Side-chain replacements in a nanobody designed against Rof

Target, the transcriptional antiterminator Rof from Pseudomonadota: MTSTAAQYSPISCEFHDRLEDLATVRRPTQIHYRDADGLLQQRTETITDVYSLGGAEYLTLKTGETLRLDQLLEVDGEKLADY

Starting nanobody: EVQLLESGGGEVQPGGSLRLSCAASGFTEDVLTDSWYRQAPGKQREWVSVITRKGNINYAESVKGRFTISRDNAKNTLYLQMSSLRAEDTAVYYCVRLAVRNEGGTQTIVKYWGQGTLVTVKP

Predicted structure:
């Protein structure tokens, strides 16, 4: 069934700070997320930027691939749900 | 209607240069990134370069030092200056834009692709 676009739900400030730290050090990092089709993805990627735009927050990977922060499930071994 | 239209492709000798352009029109959405991708015959599409909303630039290692991405906001045009071209650079080059569609307070990332422009580096 068709998923509807969801309003952005902010992640915890503590987790957001962790993402900014990872964007600063720019080391390969394991990320788990749901893509736009709802499929689980598990990849090792380098985060290069974290920013706000239009009421939502995003991260950008080295290639320009961009995720809304509430698509994330786990980053660097830490689950978003634990925060 | 939103459109990304590439131009500037063609045939060139090894060591030569080309400048690709991508004219963007009809966009009212907030832009996240503008990128170039390419696809060589029989190969998967690969990322080449990106320029972000804040002006941060990254390149694939295979093109670093030879290709330069830039953007002219007044003309709403993305460029890729290619120099020291090699046979392995032969591919269809695509302009790609990520934007945010905001509908009723819901933000989604939307990806737009141009139709591509062919670059052939002859032996």
């Amino acid at each position: 069934m068709t998923s509807t676009a969801a309003q952005y739900s902010p992640i915890s400030c503590e987790f957001h700070d962790r993402l900014e730290d990872l964007a600063t050090v720019r080391r390969p990092t394991q990320i788990h997320y749901r893509d736009a089709d709802g499929l689980l993805q598990q990849r090792t990627e380098t985060i290069t930027d974290v920013y706000s735009l239009g009421g939502a927050e995003y991260l950008t990977l080295k290639t320009g691939e961009t995720l809304r922060l509430d698509q994330l499930l786990e980053v660097d071994g830490e689950k978003l749900a634990d925060y | 209607e939103v459109q990304l239209l590439e131009s500037g492709g063609g045939e060139v000798q090894p060591g030569g240069s080309l400048r690709l352009s991508c004219a963007a029109s009809g966009f009212t959405e907030d832009v996240l990134t503008d990128s170039w991708y390419r696809q060589a015959p029989g190969k998967q599409r690969e990322w080449v370069s990106v320029i972000t909303r804040k002006g941060n630039i990254n390149y694939a290692e295979s093109v670093k030092g030879r290709f330069t991405i830039s953007r002219d906001n007044a003309k709403n045009t993305l460029y890729l200056q290619m120099s020291s071209l090699r046979a392995e650079d032969t591919a269809v080059y695509y302009c790609v834009r990520l934007a945010v569609r905001n509908e009723g307070g819901t933000q989604t990332i939307v990806k737009y692709w141009g139709q591509g422009t062919l670059v052939t580096v002859k032996p």

The site comprises target strands carrying D49, Y51, L53, Y58 and G64 to R68, along with loop residues such as A5, G54, K62 and T63. Both chains are numbered sequentially, without an antibody numbering scheme. All structures and effects described here are computed, not measured. Each mutant is made from and compared with the baseline, the best design so far.

What happens when the nanobody's CDR3 receives L98T and I109Q?

Prediction: The mutant scores below the baseline. Binder I109 lies against target Y58, T66 and L67, while L98 only grazes target G64 and T66. Polar replacements probably weaken this packing, but the mutant cannot be placed reliably on the target.

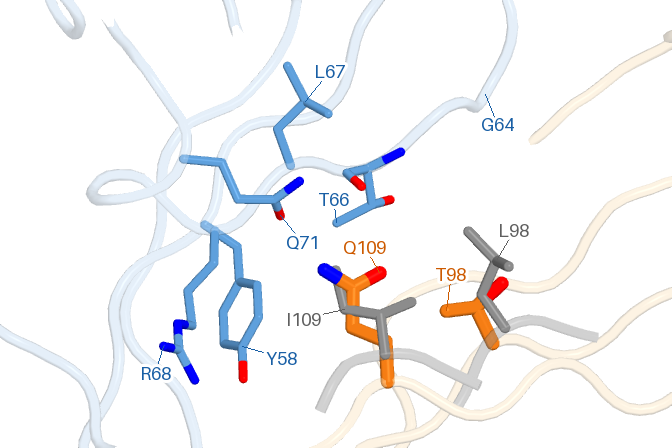
L98T and I109Q near target Y58, T66 and L67, with old side chains in gray, new ones in orange and target residues in blue. Each close-up shows one of several predicted models, with close polar atoms joined by dashes; the text follows the consensus of the predictions, so the two can differ.

How does V50H in CDR2 fare together with T106L in CDR3?

Prediction: The pair is expected to reduce affinity. Binder V50 rests against target T63 and G64, and T106 against target A5. Histidine may fit poorly in valine's place, though there is no trustworthy model of the new contacts.

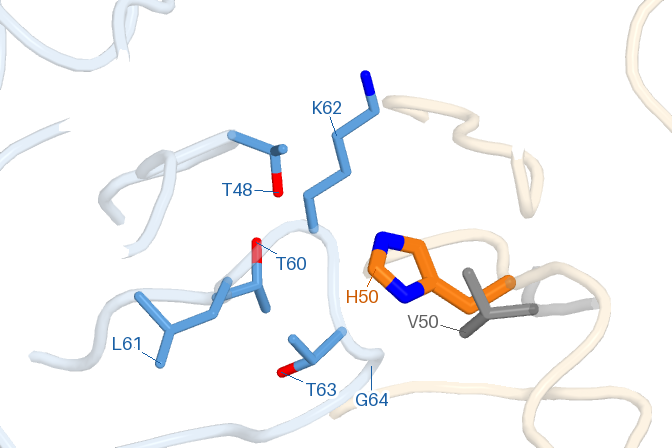
V50H near target K62, T63 and G64.

What do G105H and Q107V do in CDR3?

Prediction: The predicted effect is strongly negative. Binder G105 skims target Q7, while Q107 touches target A56 and hydrogen bonds to the backbone of G54. Valine's side chain cannot make that bond, and losing glycine may restrict the loop. The mutant's binding mode is uncertain.

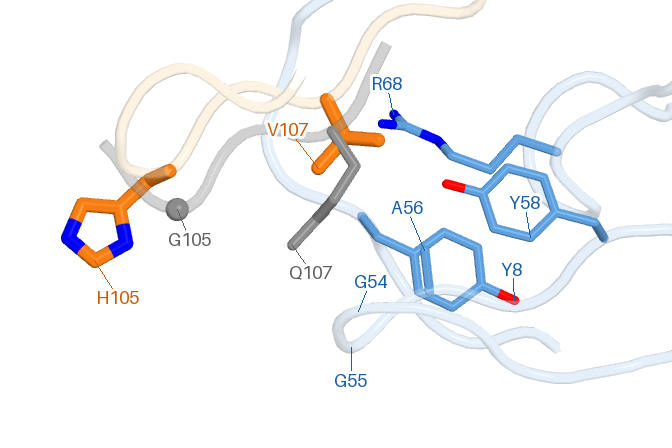
G105H and Q107V near target G54, A56 and R68.

What about T106V and Q107P in the same loop?

Prediction: This mutant scores above the baseline and replaces it. Binder position 106 shifts from target A5 to A6, and binder T33 gains contact with target G64. Proline gives up the G54 bond and A56 contact but retains the main-chain hydrogen bond to target R68. A stiffer, less polar loop may compensate, though neither replacement can be credited alone.

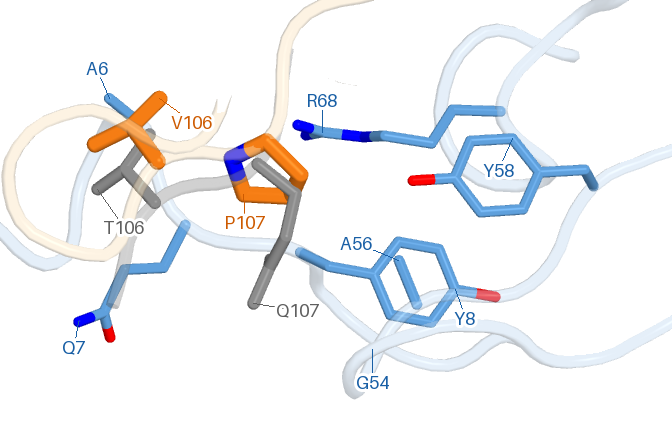
T106V and Q107P near target A6, A56 and R68.

How do Y59L in CDR2 and G105R in CDR3 affect the design?

Prediction: They are expected to reduce affinity sharply. Binder Y59 and G105 only brush target K62 and Q7, respectively, and the mutant has no dependable placement, so contacts do not explain the loss.

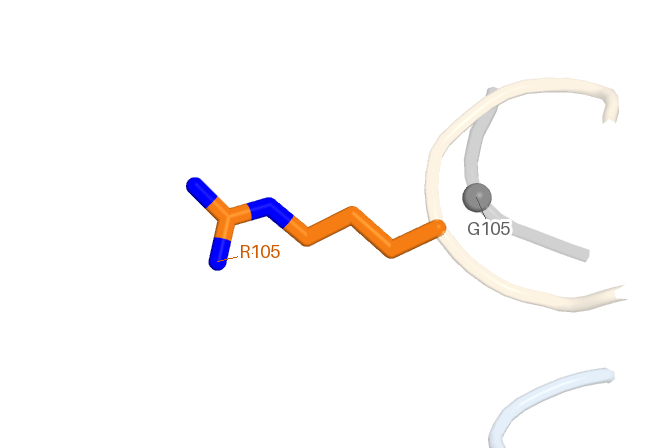
G105R, with no target residue close enough to be drawn.

What follows from R53K in CDR2?

Prediction: The predicted effect is negative. Lysine keeps the positive charge and arginine's contact with target L53, and also reaches Y51. Binder L32 gains contact with target L53 and Y58, and binder T52 a hydrogen bond to target D49. These apparent gains leave the decline unexplained.

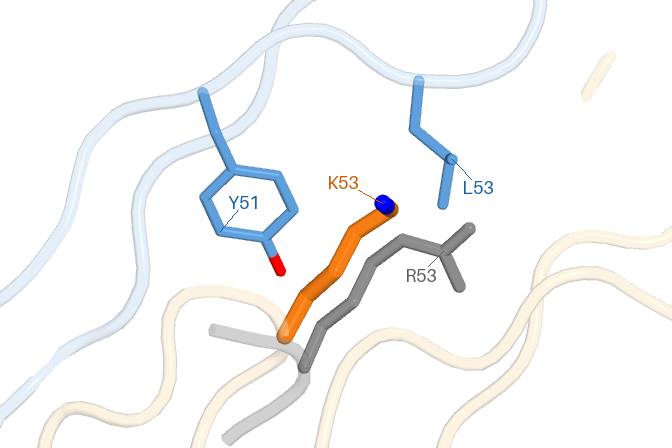
R53K beside target Y51 and L53.

How does CDR3 respond to P107Y?

Prediction: The mutant scores far below the baseline. The backbone of binder P107 bonds to target R68, whereas tyrosine leaves the complex poorly defined. The aromatic ring may be hard to accommodate, or the loop may change shape.

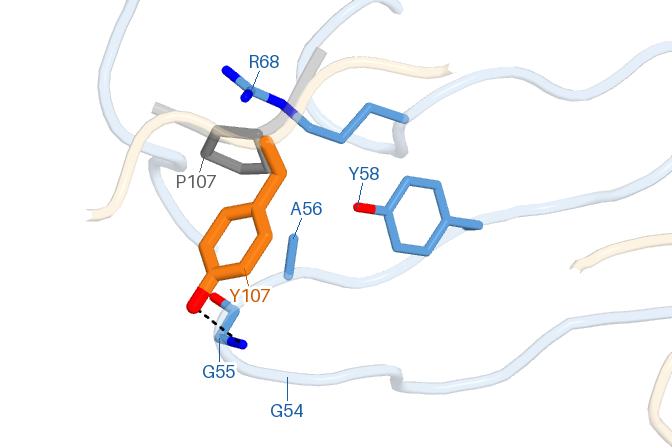
P107Y near target G54, A56 and R68.

What does T33S do in CDR1?

Prediction: The predicted effect is about neutral, and the baseline keeps T33. Threonine's packing against target G64 gives way to a hydrogen bond from serine to that residue's backbone, apparently an even trade.

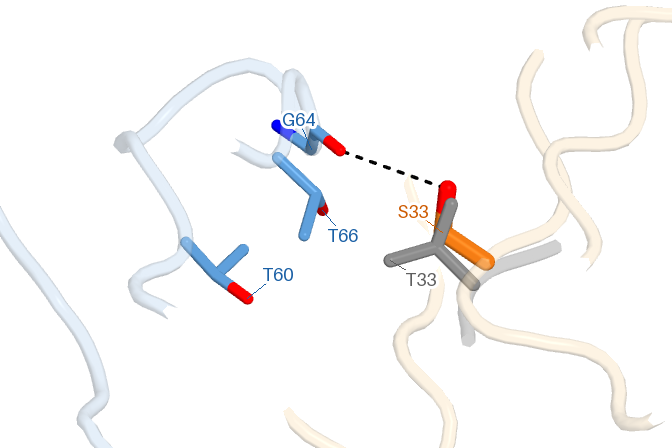
T33S near target T60, G64 and T66.

What if R53S in CDR2 is paired with V100T in CDR3?

Prediction: A large loss of affinity is expected. Binder R53 leans on target L53, and V100 on target Y58. Serine is much shorter than arginine, and threonine swaps one of valine's methyl groups for a hydroxyl. Both may remove useful nonpolar contact, although the new arrangement is uncertain.

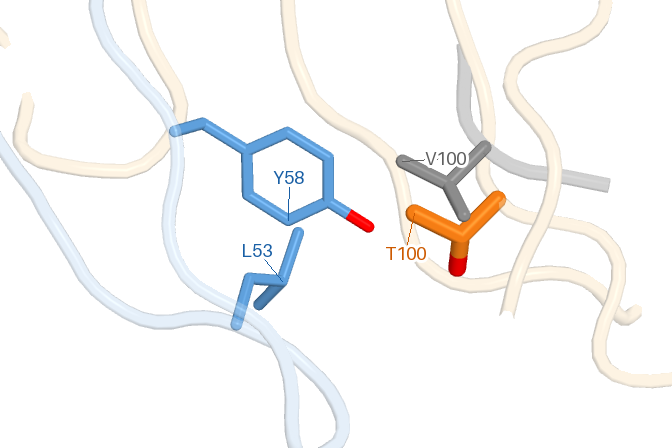
V100T beside target L53 and Y58.

What is the effect of N58F in CDR2?

Prediction: It is expected to enhance affinity and joins the baseline. Asparagine touches target K62, while phenylalanine spans K62 and T48, plausibly covering their nonpolar portions. At target D49, binder T52 gains packing and a hydrogen bond as binder K54 loses a salt bridge.

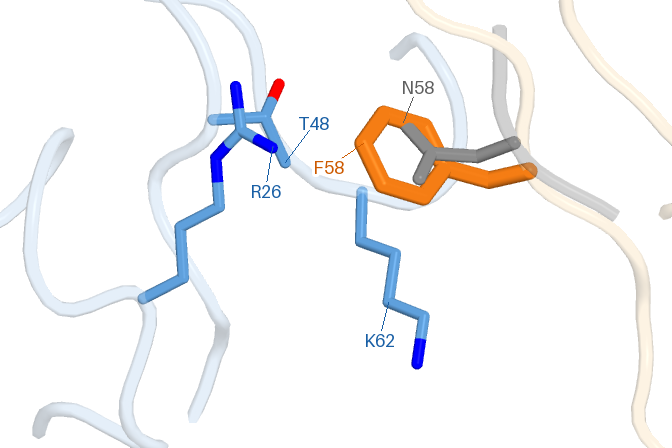
N58F near target R26, T48 and K62.

How do R53L in CDR2 and V106W in CDR3 fare together?

Prediction: They score far below the baseline. Binder R53 now lies against target Y51 and L53, and V106 against target A6 and Q7. Leucine may lack arginine's reach, or tryptophan may be too bulky, but no reliable structure separates these possibilities.

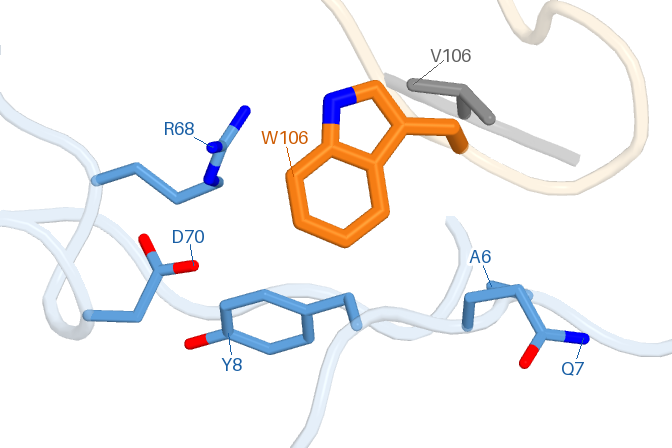
V106W near target A6, Q7 and Y8.

What do V106I and P107Q do in CDR3?

Prediction: The predicted effect is positive, and both are carried forward. Isoleucine meets target A5 and A6 in place of A6 and Q7. The returning glutamine keeps proline's current contacts with target A56 and R68 and restores the hydrogen bond to the G54 backbone. The benefit may come from combining that bond with nonpolar packing next door.

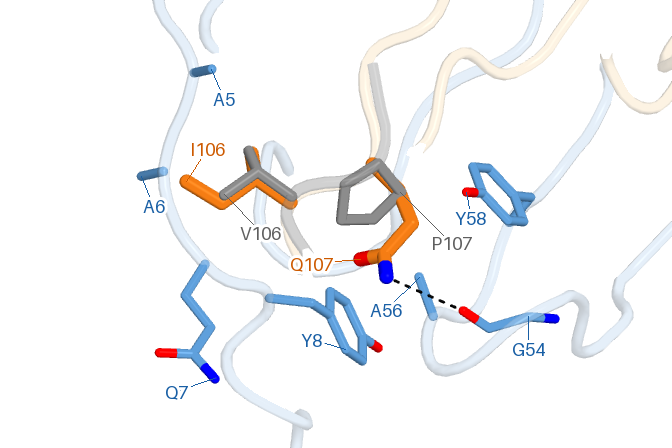
V106I and P107Q near target A5, A6, G54 and A56.

What happens with R53F in CDR2 and V100I in CDR3?

Prediction: The pair is expected to reduce affinity greatly. Like arginine, phenylalanine contacts target Y51 and L53, while isoleucine keeps valine's contact with target Y58 and adds L53. The contacts do not account for the drop.

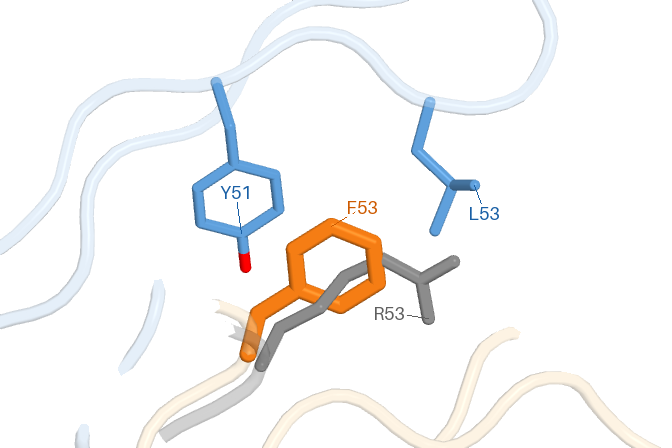
R53F beside target Y51 and L53.

How does L98Y in CDR3 affect the design?

Prediction: The mutant scores above the baseline and takes its place. Leucine touches target E65, whereas tyrosine extends across G64, E65 and T66, suggesting that a broad ring suits this strand. Binder L32 gains contact with target L53 and Y58, and T33 with target T60. In exchange, binder D30 loses contact with target L53, V50 with target G64, and W47 loses its hydrogen bond to the target T63 backbone.

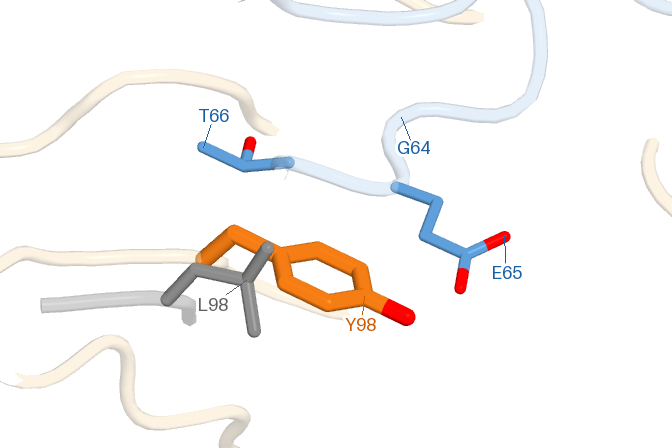
L98Y beside target G64, E65 and T66.

What does N56Y do in CDR2?

Prediction: It is expected to reduce affinity. Binder N56 hydrogen bonds to target D49, while tyrosine instead rests against target R26. Binder T52 also loses its bond to D49. Binder K54 regains its salt bridge there, which seems insufficient compensation.

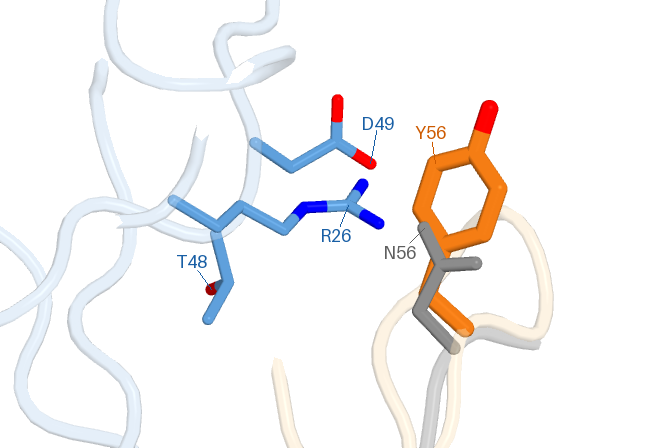
N56Y near target R26, T48 and D49.

What follows from Y98N and Q107W in CDR3?

Prediction: The predicted effect is negative. Asparagine exchanges tyrosine's broad packing for a hydrogen bond to the target G64 backbone. Tryptophan lies over target G54, G55 and A56 and keeps the main-chain bond to R68, but lacks glutamine's bond to G54. Either loss could be responsible.

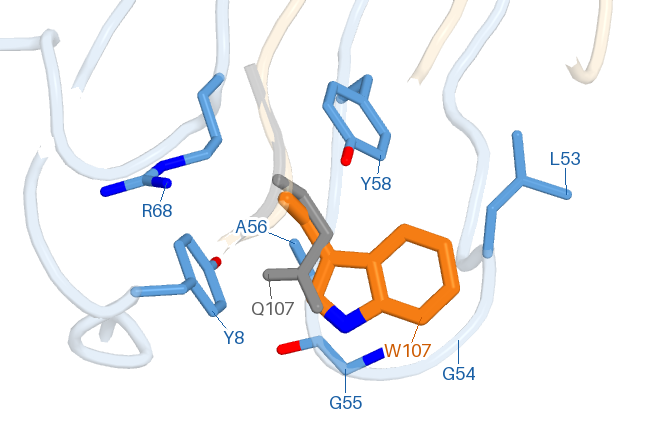
Q107W near target G54, G55, A56 and R68.

The best design overall carries N58F, L98Y and T106I, with position 107 back to glutamine. It scores far above the start, and its interface is predicted with confidence.

Final nanobody: EVQLLESGGGEVQPGGSLRLSCAASGFTEDVLTDSWYRQAPGKQREWVSVITRKGNIFYAESVKGRFTISRDNAKNTLYLQMSSLRAEDTAVYYCVRYAVRNEGGIQTIVKYWGQGTLVTVKP

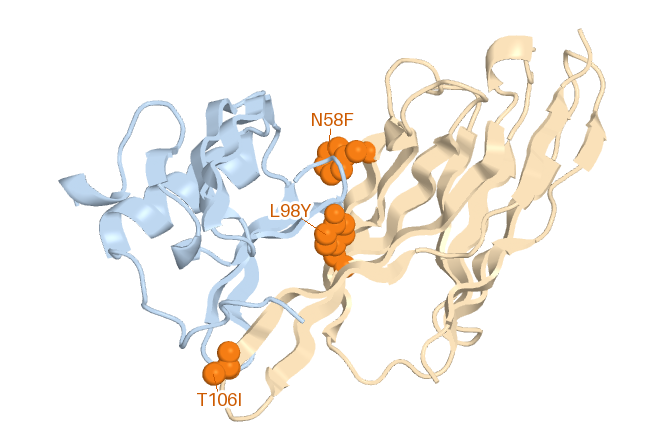
The final complex, with the target in pale blue, the binder in pale orange and side chains that differ from the start as orange spheres.

Against Rof, the predictions favor aromatic side chains at two binder positions, each supported by a single replacement: F58 against target R26, T48 and K62, and Y98 along target G64 to T66. They also favor small polar partners for target D49, supplied by binder T52 and N56. Aliphatic L32, V100 and I109 on the binder surround target Y58, though their value is inferred only from contacts and paired replacements. In CDR3, I106 with Q107 is the best pairing tried, followed by V106 with P107. Binder position 33 accepts threonine or serine.

The predictions disfavor tyrosine at binder positions 56 and 107, and every mutant replacing R53 scores lower, even with lysine. Less certainly, because the evidence comes from pairs, they argue against replacing G105, placing tryptophan at 106 or 107, or putting smaller or more polar side chains at 98, 100 and 109.